# Minibinder design against a Bradyrhizobium two-component response regulatory protein

Target sequence: MRILVVDDQKDVRAMISMVLRVNQFDVVEAGTATAGLQLFREQAFDAAIVDIYLEESNGLDLVSGLRALMPDLPVVAVSGMSAFDGAAMSDELTRVVYLQKPFRPAELMHAVELARTAVKDNKSAASLSACAG

Starting minibinder: GENYPKLSKENVKKAFKLIIEKYKEVKKDGEPGAVKIDEDGEEYEYYFMYEPEEDKVLLYMEGQEKVDEIKSEEELKKELKKYFKKVLKNN

Predicted starting complex, target first:
Amino acid sequence: MRILVVDDQKDVRAMISMVLRVNQFDVVEAGTATAGLQLFREQAFDAAIVDIYLEESNGLDLVSGLRALMPDLPVVAVSGMSAFDGAAMSDELTRVVYLQKPFRPAELMHAVELARTAVKDNKSAASLSACAG
Amino acid sequence: GENYPKLSKENVKKAFKLIIEKYKEVKKDGEPGAVKIDEDGEEYEYYFMYEPEEDKVLLYMEGQEKVDEIKSEEELKKELKKYFKKVLKNN
């Protein structure tokens, strides 16, 4: 599985990459939203970890751009601020898992699994249950 | 902020030894590594990644907001002494 990691803070990005690589993910890093989007167009990714507060851009705009290319992309949004209010999000930002900095490695791994599960939360289960007719 | 682990003196000694051993292993084989220490049901984690260009090991120690760059075992011991001094003070 290949994960795109976009964070302009070198130490945070390195820590995320170290944890993911120990857990046997392929990791591609970007320090800016522009680089992240370019990499996403050039390669296939199974998930993205995106810092909301990128120095030169809004990380949620990047998430929207990635989801425009892959609508069911599992996304973990990382924030240095207290809880980000999801009520202001567009349809493209639904099912994003939020992770507040500072976070522990175990919390990162849990967030990744939640994000993958959130996008798999699916019509297939509803279809299987419909046989009660 | 910093959120240092709450480790017993016994587990500090164990972690110190295991981190040095893992550092040597990661530097030798170039593969990423981790050390995990259990203290009363909490698991504290230390991550390692080899950087061949400068022959250094990147080290993440739980509770810090930084990644250390380690070029020698002597430098590692120096950084571990600083880190675990803060861990023991936090207890």
């Amino acid at each position: 599985m290949r994960i795109l990691v976009v964070d302009d803070q070198k130490d945070v990005r390195a820590m995320i990459s170290m944890v993911l690589r120990v857990n046997q993910f392929d990791v591609v890093e970007a320090g800016t939203a522009t680089a992240g989007l370019q990499l996403f167009r050039e390669q296939a990714f199974d998930a993205a970890i995106v810092d909301i507060y990128l120095e030169e851009s809004n990380g949620l705009d990047l998430v929207s751009g990635l989801r425009a290319l892959m609508p069911d992309l599992p996304v973990v949004a990382v924030s240095g601020m207290s809880a980000f209010d999801g009520a202001a999000m567009s349809d493209e930002l639904t099912r994003v898992v939020y992770l507040q900095k500072p976070f522990r490695p175990a919390e990162l791994m849990h967030a990744v699994e939640l994000a993958r599960t959130a996008v798999k939360d699916n019509k297939s289960a509803a279809s299987l249950s419909a046989c009660a007719g | 902020g910093e959120n240092y682990p709450k480790l017993s003196k016994e587990n500090v000694k164990k972690a110190f030894k295991l981190i040095i051993e893992k550092y040597k292993e990661v530097k030798k084989d170039g593969e990423p590594g981790a050390v995990k220490i259990d203290e009363d049901g909490e698991e504290y984690e230390y991550y390692f990644m080899y950087e061949p260009e400068e022959d250094k090991v990147l080290l993440y120690m739980e509770g810090q907001e930084k990644v250390d760059e380690i070029k020698s075992e002597e430098e590692l011991k120096k950084e571990l002494k600083k880190y675990f001094k803060k861990v023991l003070k936090n207890n």

All structures here are computed, and each outcome reflects a prediction about the interface rather than a measured affinity.

## 1. Phe48→Tyr

Our model suggests that Phe48→Tyr has little effect on recognition of the target. In the binder's second strand, Phe48 only grazes the target's Met18. Tyrosine keeps the ring and also brushes target Val22, but both contacts are marginal. The starting design remains the current lead.

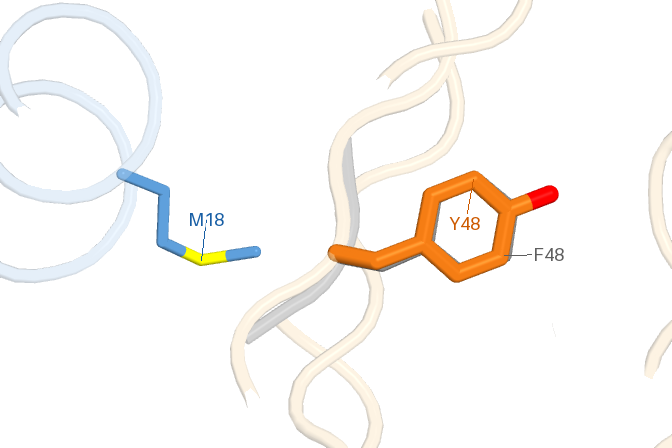
Phe48→Tyr beside Met18, with the old side chain in gray, the new one in orange and the target in blue. In every panel, a dashed line is a polar contact in that particular model; the text follows the consensus of the predictions, so the two can differ.

## 2. Met49→Arg

With Met49→Arg, the binder's hold on the target is predicted to tighten. This second-strand methionine lies against the target's Met18 and Arg21. Arginine keeps the Met18 contact and adds a salt bridge to target Glu29, which probably outweighs the like charge of nearby Arg21. This variant becomes the current lead.

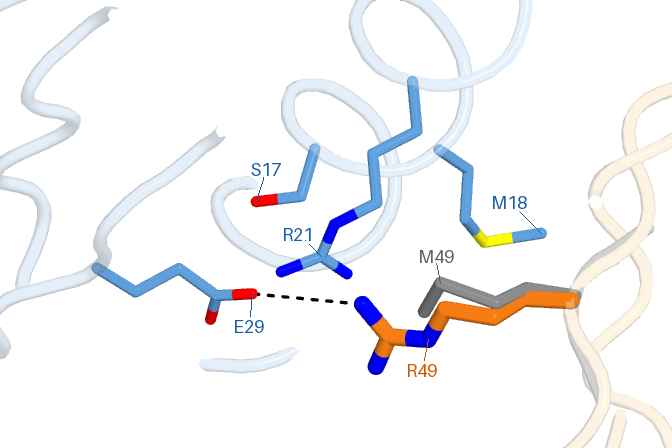
Met49→Arg with the target's Ser17, Met18, Arg21 and Glu29.

## 3. Arg49→Tyr

Predicted effect on affinity, Arg49→Tyr: strongly detrimental. Tyrosine rests against the target's Met18 and Arg21 but gives up the Glu29 salt bridge, a likely cause of the decline. Binder Ala34 and Val67 also lose touch with target Val22 and Asp11, respectively. Arg49 stays.

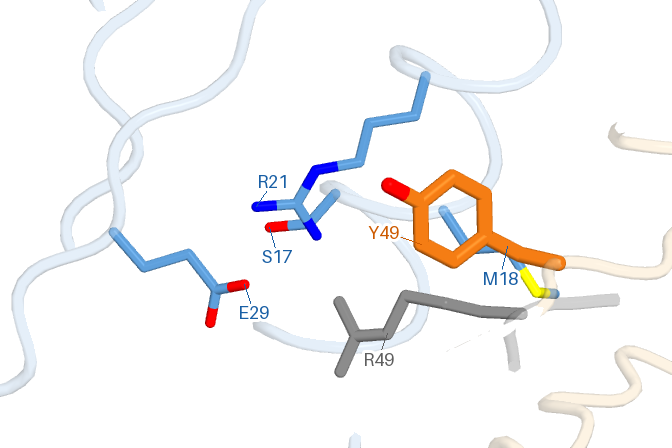
Arg49→Tyr with the target's Ser17, Met18, Arg21 and Glu29.

## 4. Glu62→Trp

Our model suggests that Glu62→Trp severely hinders recognition. From a binder loop, Glu62 touches the target's Arg104 and Pro105 and pairs its charge with Arg104. Bulky, neutral tryptophan cannot make that salt bridge. The variant has no reliable placement on the target, so its contacts are unknown, and Glu62 is kept.

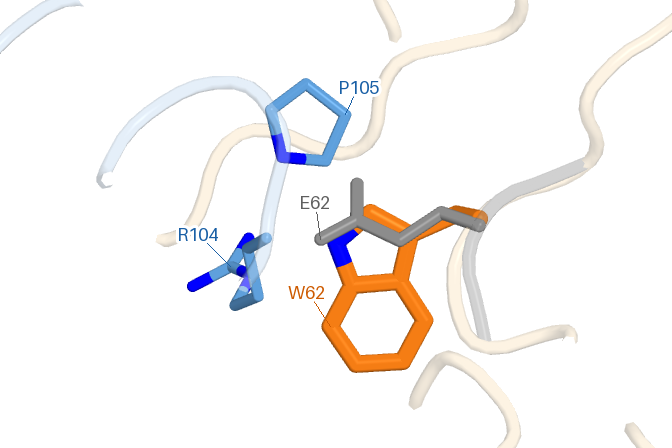
Glu62→Trp laid onto the earlier design's pose, with the target's Arg104 and Pro105.

## 5. Glu45→Phe

With Glu45→Phe, the binder's hold is expected to loosen sharply. Glu45, in the second strand, sits against the target's Pro105. Aromatic rings often stack well on proline, yet this variant's binding pose is uncertain. The site may favor a flexible, polar side chain, and the current lead keeps its glutamate.

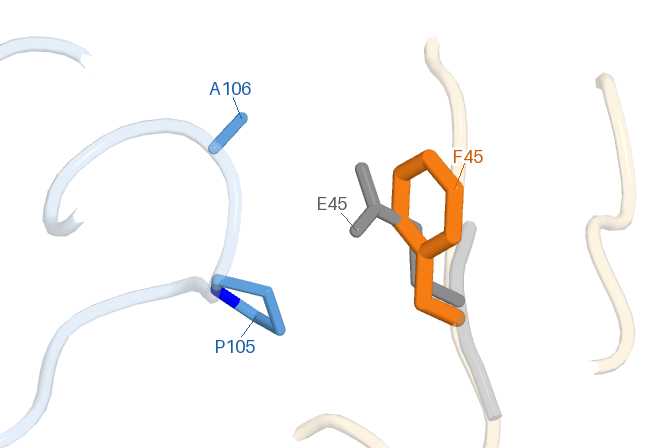
Glu45→Phe with the target's Pro105 and Ala106.

## 6. Tyr47→Phe

Predicted effect on affinity, Tyr47→Phe: detrimental. In the second strand, Tyr47 covers a hydrophobic patch formed by the target's Met18, Val19, Val22 and Pro105. Phenylalanine reaches the same residues, although binder Ala34 slips off Val22. The tyrosine hydroxyl appears to matter, but the contacts do not show why. Tyr47 is retained.

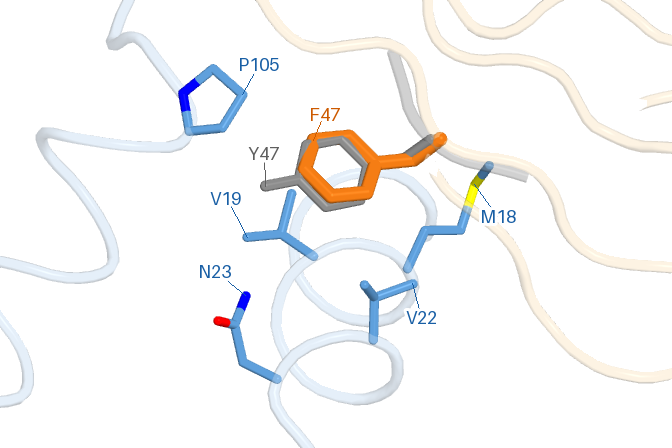
Tyr47→Phe with the target's Met18, Val19, Val22, Asn23 and Pro105.

## 7. Ala34→Trp

Our model suggests that Ala34→Trp greatly hinders recognition. Ala34, in the binder's first strand, nestles against the target's Val22. With tryptophan there, the complex cannot be modelled with confidence, perhaps because the large ring has no room. The mutation is dropped.

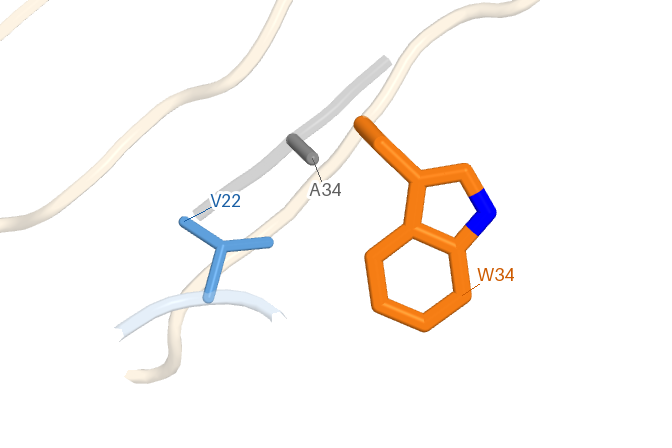
Ala34→Trp beside the target's Val22.

## 8. Arg49→Leu

With Arg49→Leu, the binder's hold is predicted to loosen. Leucine touches the target's Met18, Arg21 and Val22 but cannot pair with Glu29. Binder Val67 shifts from target Asp11 to Ala14, binder Lys66 meets Asp11, and binder Ala34 leaves Val22. The new contacts apparently do not make up for the salt bridge, so Arg49 remains.

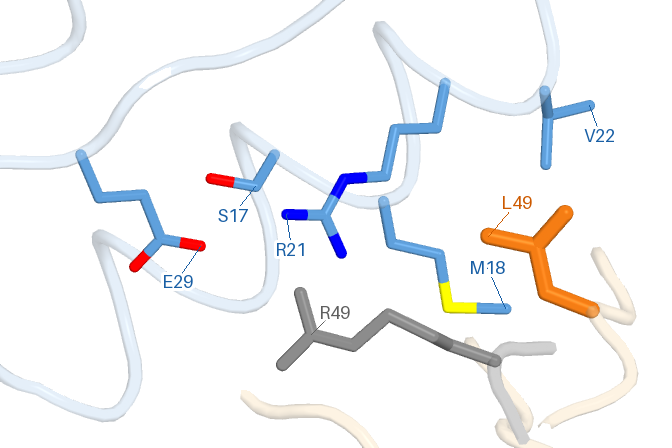
Arg49→Leu with the target's Ser17, Met18, Arg21, Val22 and Glu29.

## 9. Phe48→Ile

Predicted effect on affinity, Phe48→Ile: strongly detrimental. Both side chains only skim the target's Met18, so the contacts do not explain the drop. Since tyrosine is tolerated here, an aromatic ring may support the binder's own fold. Phe48 stays.

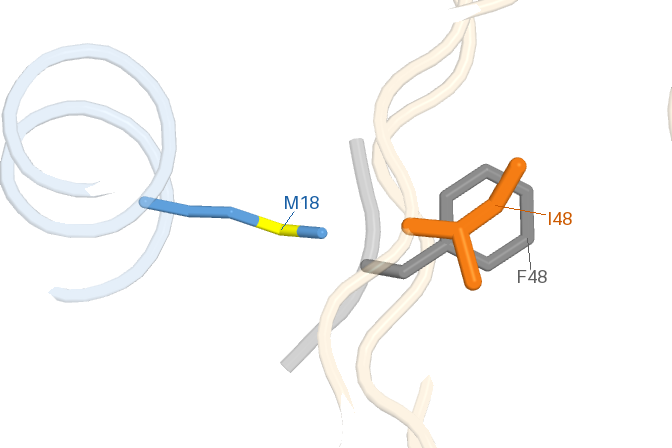
Phe48→Ile beside the target's Met18.

## 10. Glu62→Met

Our model suggests that Glu62→Met badly hinders recognition. Methionine still lies against the target's Arg104, but the salt bridge and the Pro105 contact are gone. A flexible neutral residue thus fares poorly, as bulky tryptophan does, which points to the negative charge as the useful feature. The current lead is unchanged.

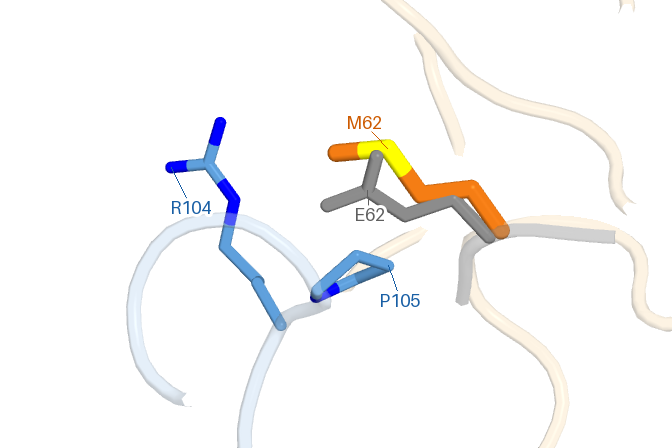
Glu62→Met with the target's Arg104 and Pro105.

## 11. Val67→Tyr

With Val67→Tyr, the binder's hold is expected to loosen considerably. In the current lead, this loop valine touches the target's Asp11. Tyrosine reaches Ala14 as well, and binder Lys66 also meets Asp11. However, binder Ala34 and Glu45 come away from target Val22 and Pro105, respectively, suggesting that the larger ring shifts the binder's seating. Val67 is kept.

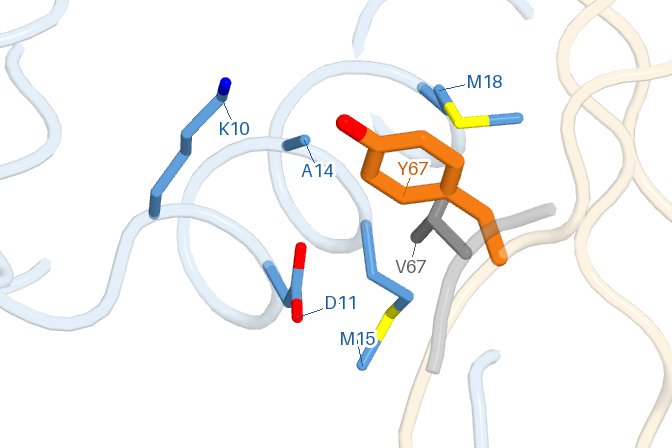
Val67→Tyr with the target's Lys10, Asp11, Ala14, Met15 and Met18.

## 12. Gly33→Ala

Predicted effect on affinity, Gly33→Ala: beneficial. This first-strand position makes only glancing contact with the target's Val22 before and after, and neighboring Ala34 loses its own Val22 contact. The contacts therefore do not account for the gain. Alanine allows less backbone freedom than glycine and may steady the strand. This variant, carrying Met49→Arg/Gly33→Ala, becomes the current lead.

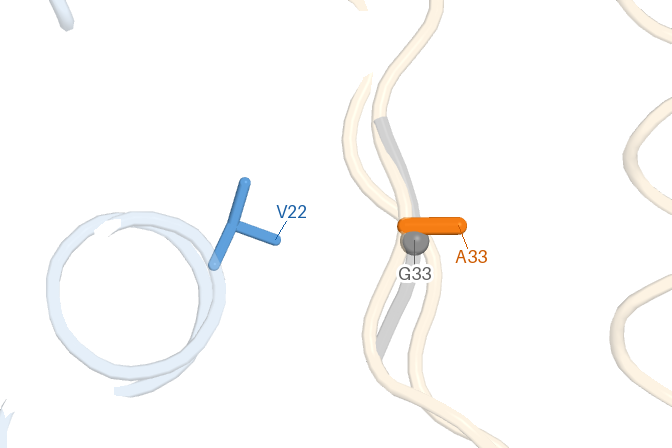
Gly33→Ala beside the target's Val22.

## 13. Arg49→Trp

Our model suggests that Arg49→Trp strongly hinders recognition. Tryptophan lies against the target's Met18 and Arg21, with no charge to offer Glu29. Every neutral residue tried here trails arginine, which supports a role for the salt bridge. The aromatics fall further than leucine, so bulk may add a penalty. Arg49 is retained.

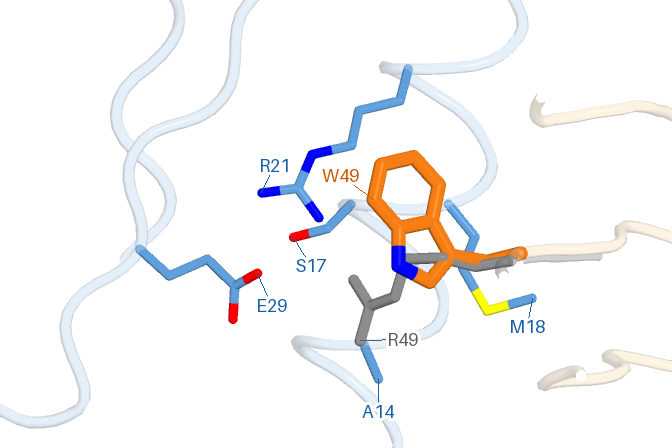
Arg49→Trp with the target's Ala14, Ser17, Met18, Arg21 and Glu29.

## 14. Glu45→Ile

With Glu45→Ile, the binder's hold is predicted to loosen greatly. Isoleucine loses glutamate's contact with the target's Pro105 and finds no lasting replacement, while binder Glu62 no longer nestles against target Arg104. As with phenylalanine, a hydrophobic residue seems ill-suited to this spot near the positively charged Arg104. Glu45 stays.

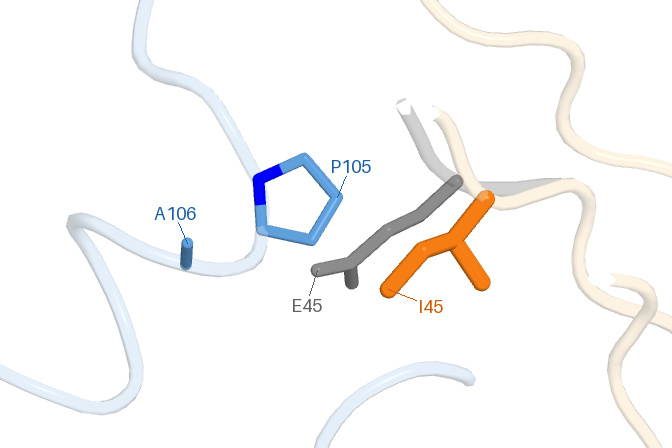
Glu45→Ile with the target's Pro105 and Ala106.

## 15. Glu69→Asp

Predicted effect on affinity, Glu69→Asp: essentially none. Neither residue makes consistent contact with the target from the binder's fourth strand. The mutation shortens the side chain and preserves its charge, so it probably disturbs little. It is not carried forward.

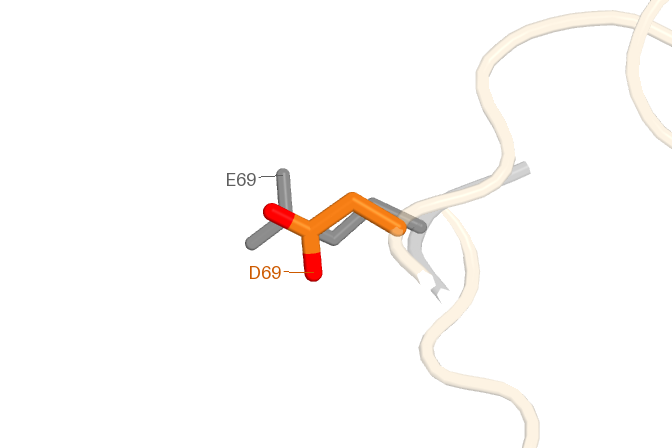
Glu69→Asp, with no target residue close enough to be drawn.

## 16. Glu43→Ile

Our model suggests that Glu43→Ile leaves recognition about the same. This second-strand residue hydrogen-bonds to the target's Arg104 through its backbone, and isoleucine preserves that bond. This likely explains why so different a side chain is tolerated. The current lead keeps Glu43.

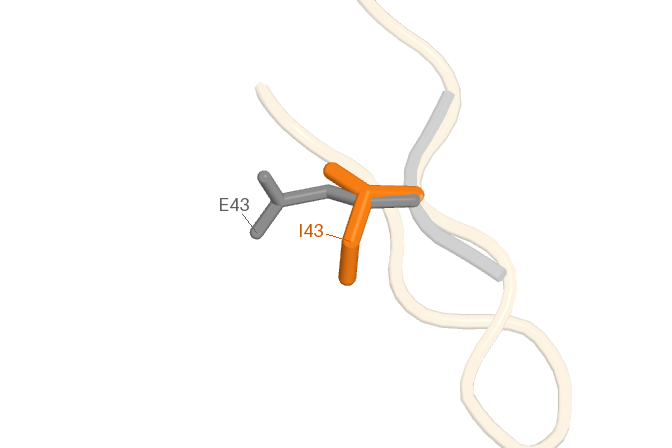
Glu43→Ile, with no target residue near enough to be shown.

## 17. Pro52→Lys

With Pro52→Lys, the binder's grip is expected to hold roughly steady. Neither proline nor lysine engages the target in a sustained way from this binder loop, so the added flexibility and charge seem to matter little. The current lead stands.

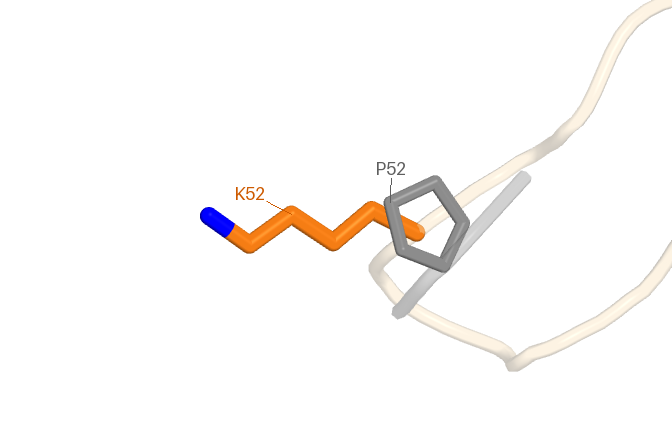
Pro52→Lys, with no target residue within drawing range.

## The final design

The best design carries Met49→Arg/Gly33→Ala. It is predicted to bind far better than the starting minibinder, and its interface is modelled with confidence.

Final sequence: GENYPKLSKENVKKAFKLIIEKYKEVKKDGEPAAVKIDEDGEEYEYYFRYEPEEDKVLLYMEGQEKVDEIKSEEELKKELKKYFKKVLKNN

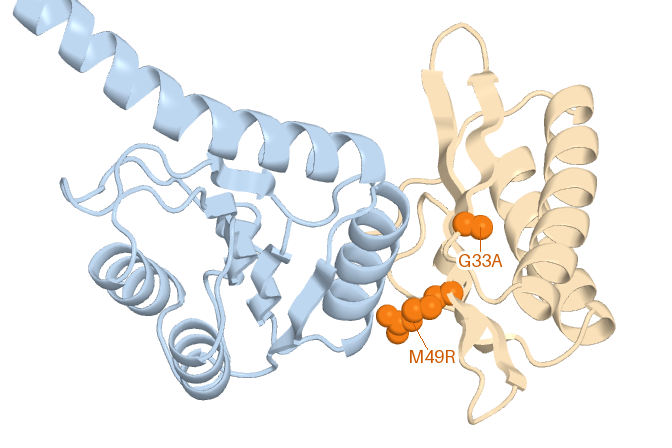
The final complex, with the target in pale blue, the binder in pale orange and the side chains changed by Met49→Arg/Gly33→Ala as orange spheres.

## What the target wants from a binder

The predictions favor a hydrophobic center flanked by complementary charges. Binder Tyr47 covers the target's Met18, Val19, Val22 and Pro105, and does better with its hydroxyl than without. Around it, binder Leu58 meets Met18, Tyr60 meets Met15 and Pro105, and Pro32 meets Arg21 and Val22, though these positions are untested. Binder Val67 lies against Asp11, Met15 and Met18 in the final model.

On one flank, the predictions favor a long, positive side chain at binder position 49 to pair with target Glu29. On the other, they favor glutamate at 62 to pair with target Arg104, and at 45 beside target Pro105. Arg104 also takes a salt bridge from binder Glu42, a contact from Tyr44 and a hydrogen bond from the backbone of position 43, where the side chain seems to matter little.

Within the binder, the predictions prefer alanine to glycine at 33 and an aromatic ring at 48. They argue against hydrophobic replacements at 45, 49 and 62, and against bulky rings at 34 and 67.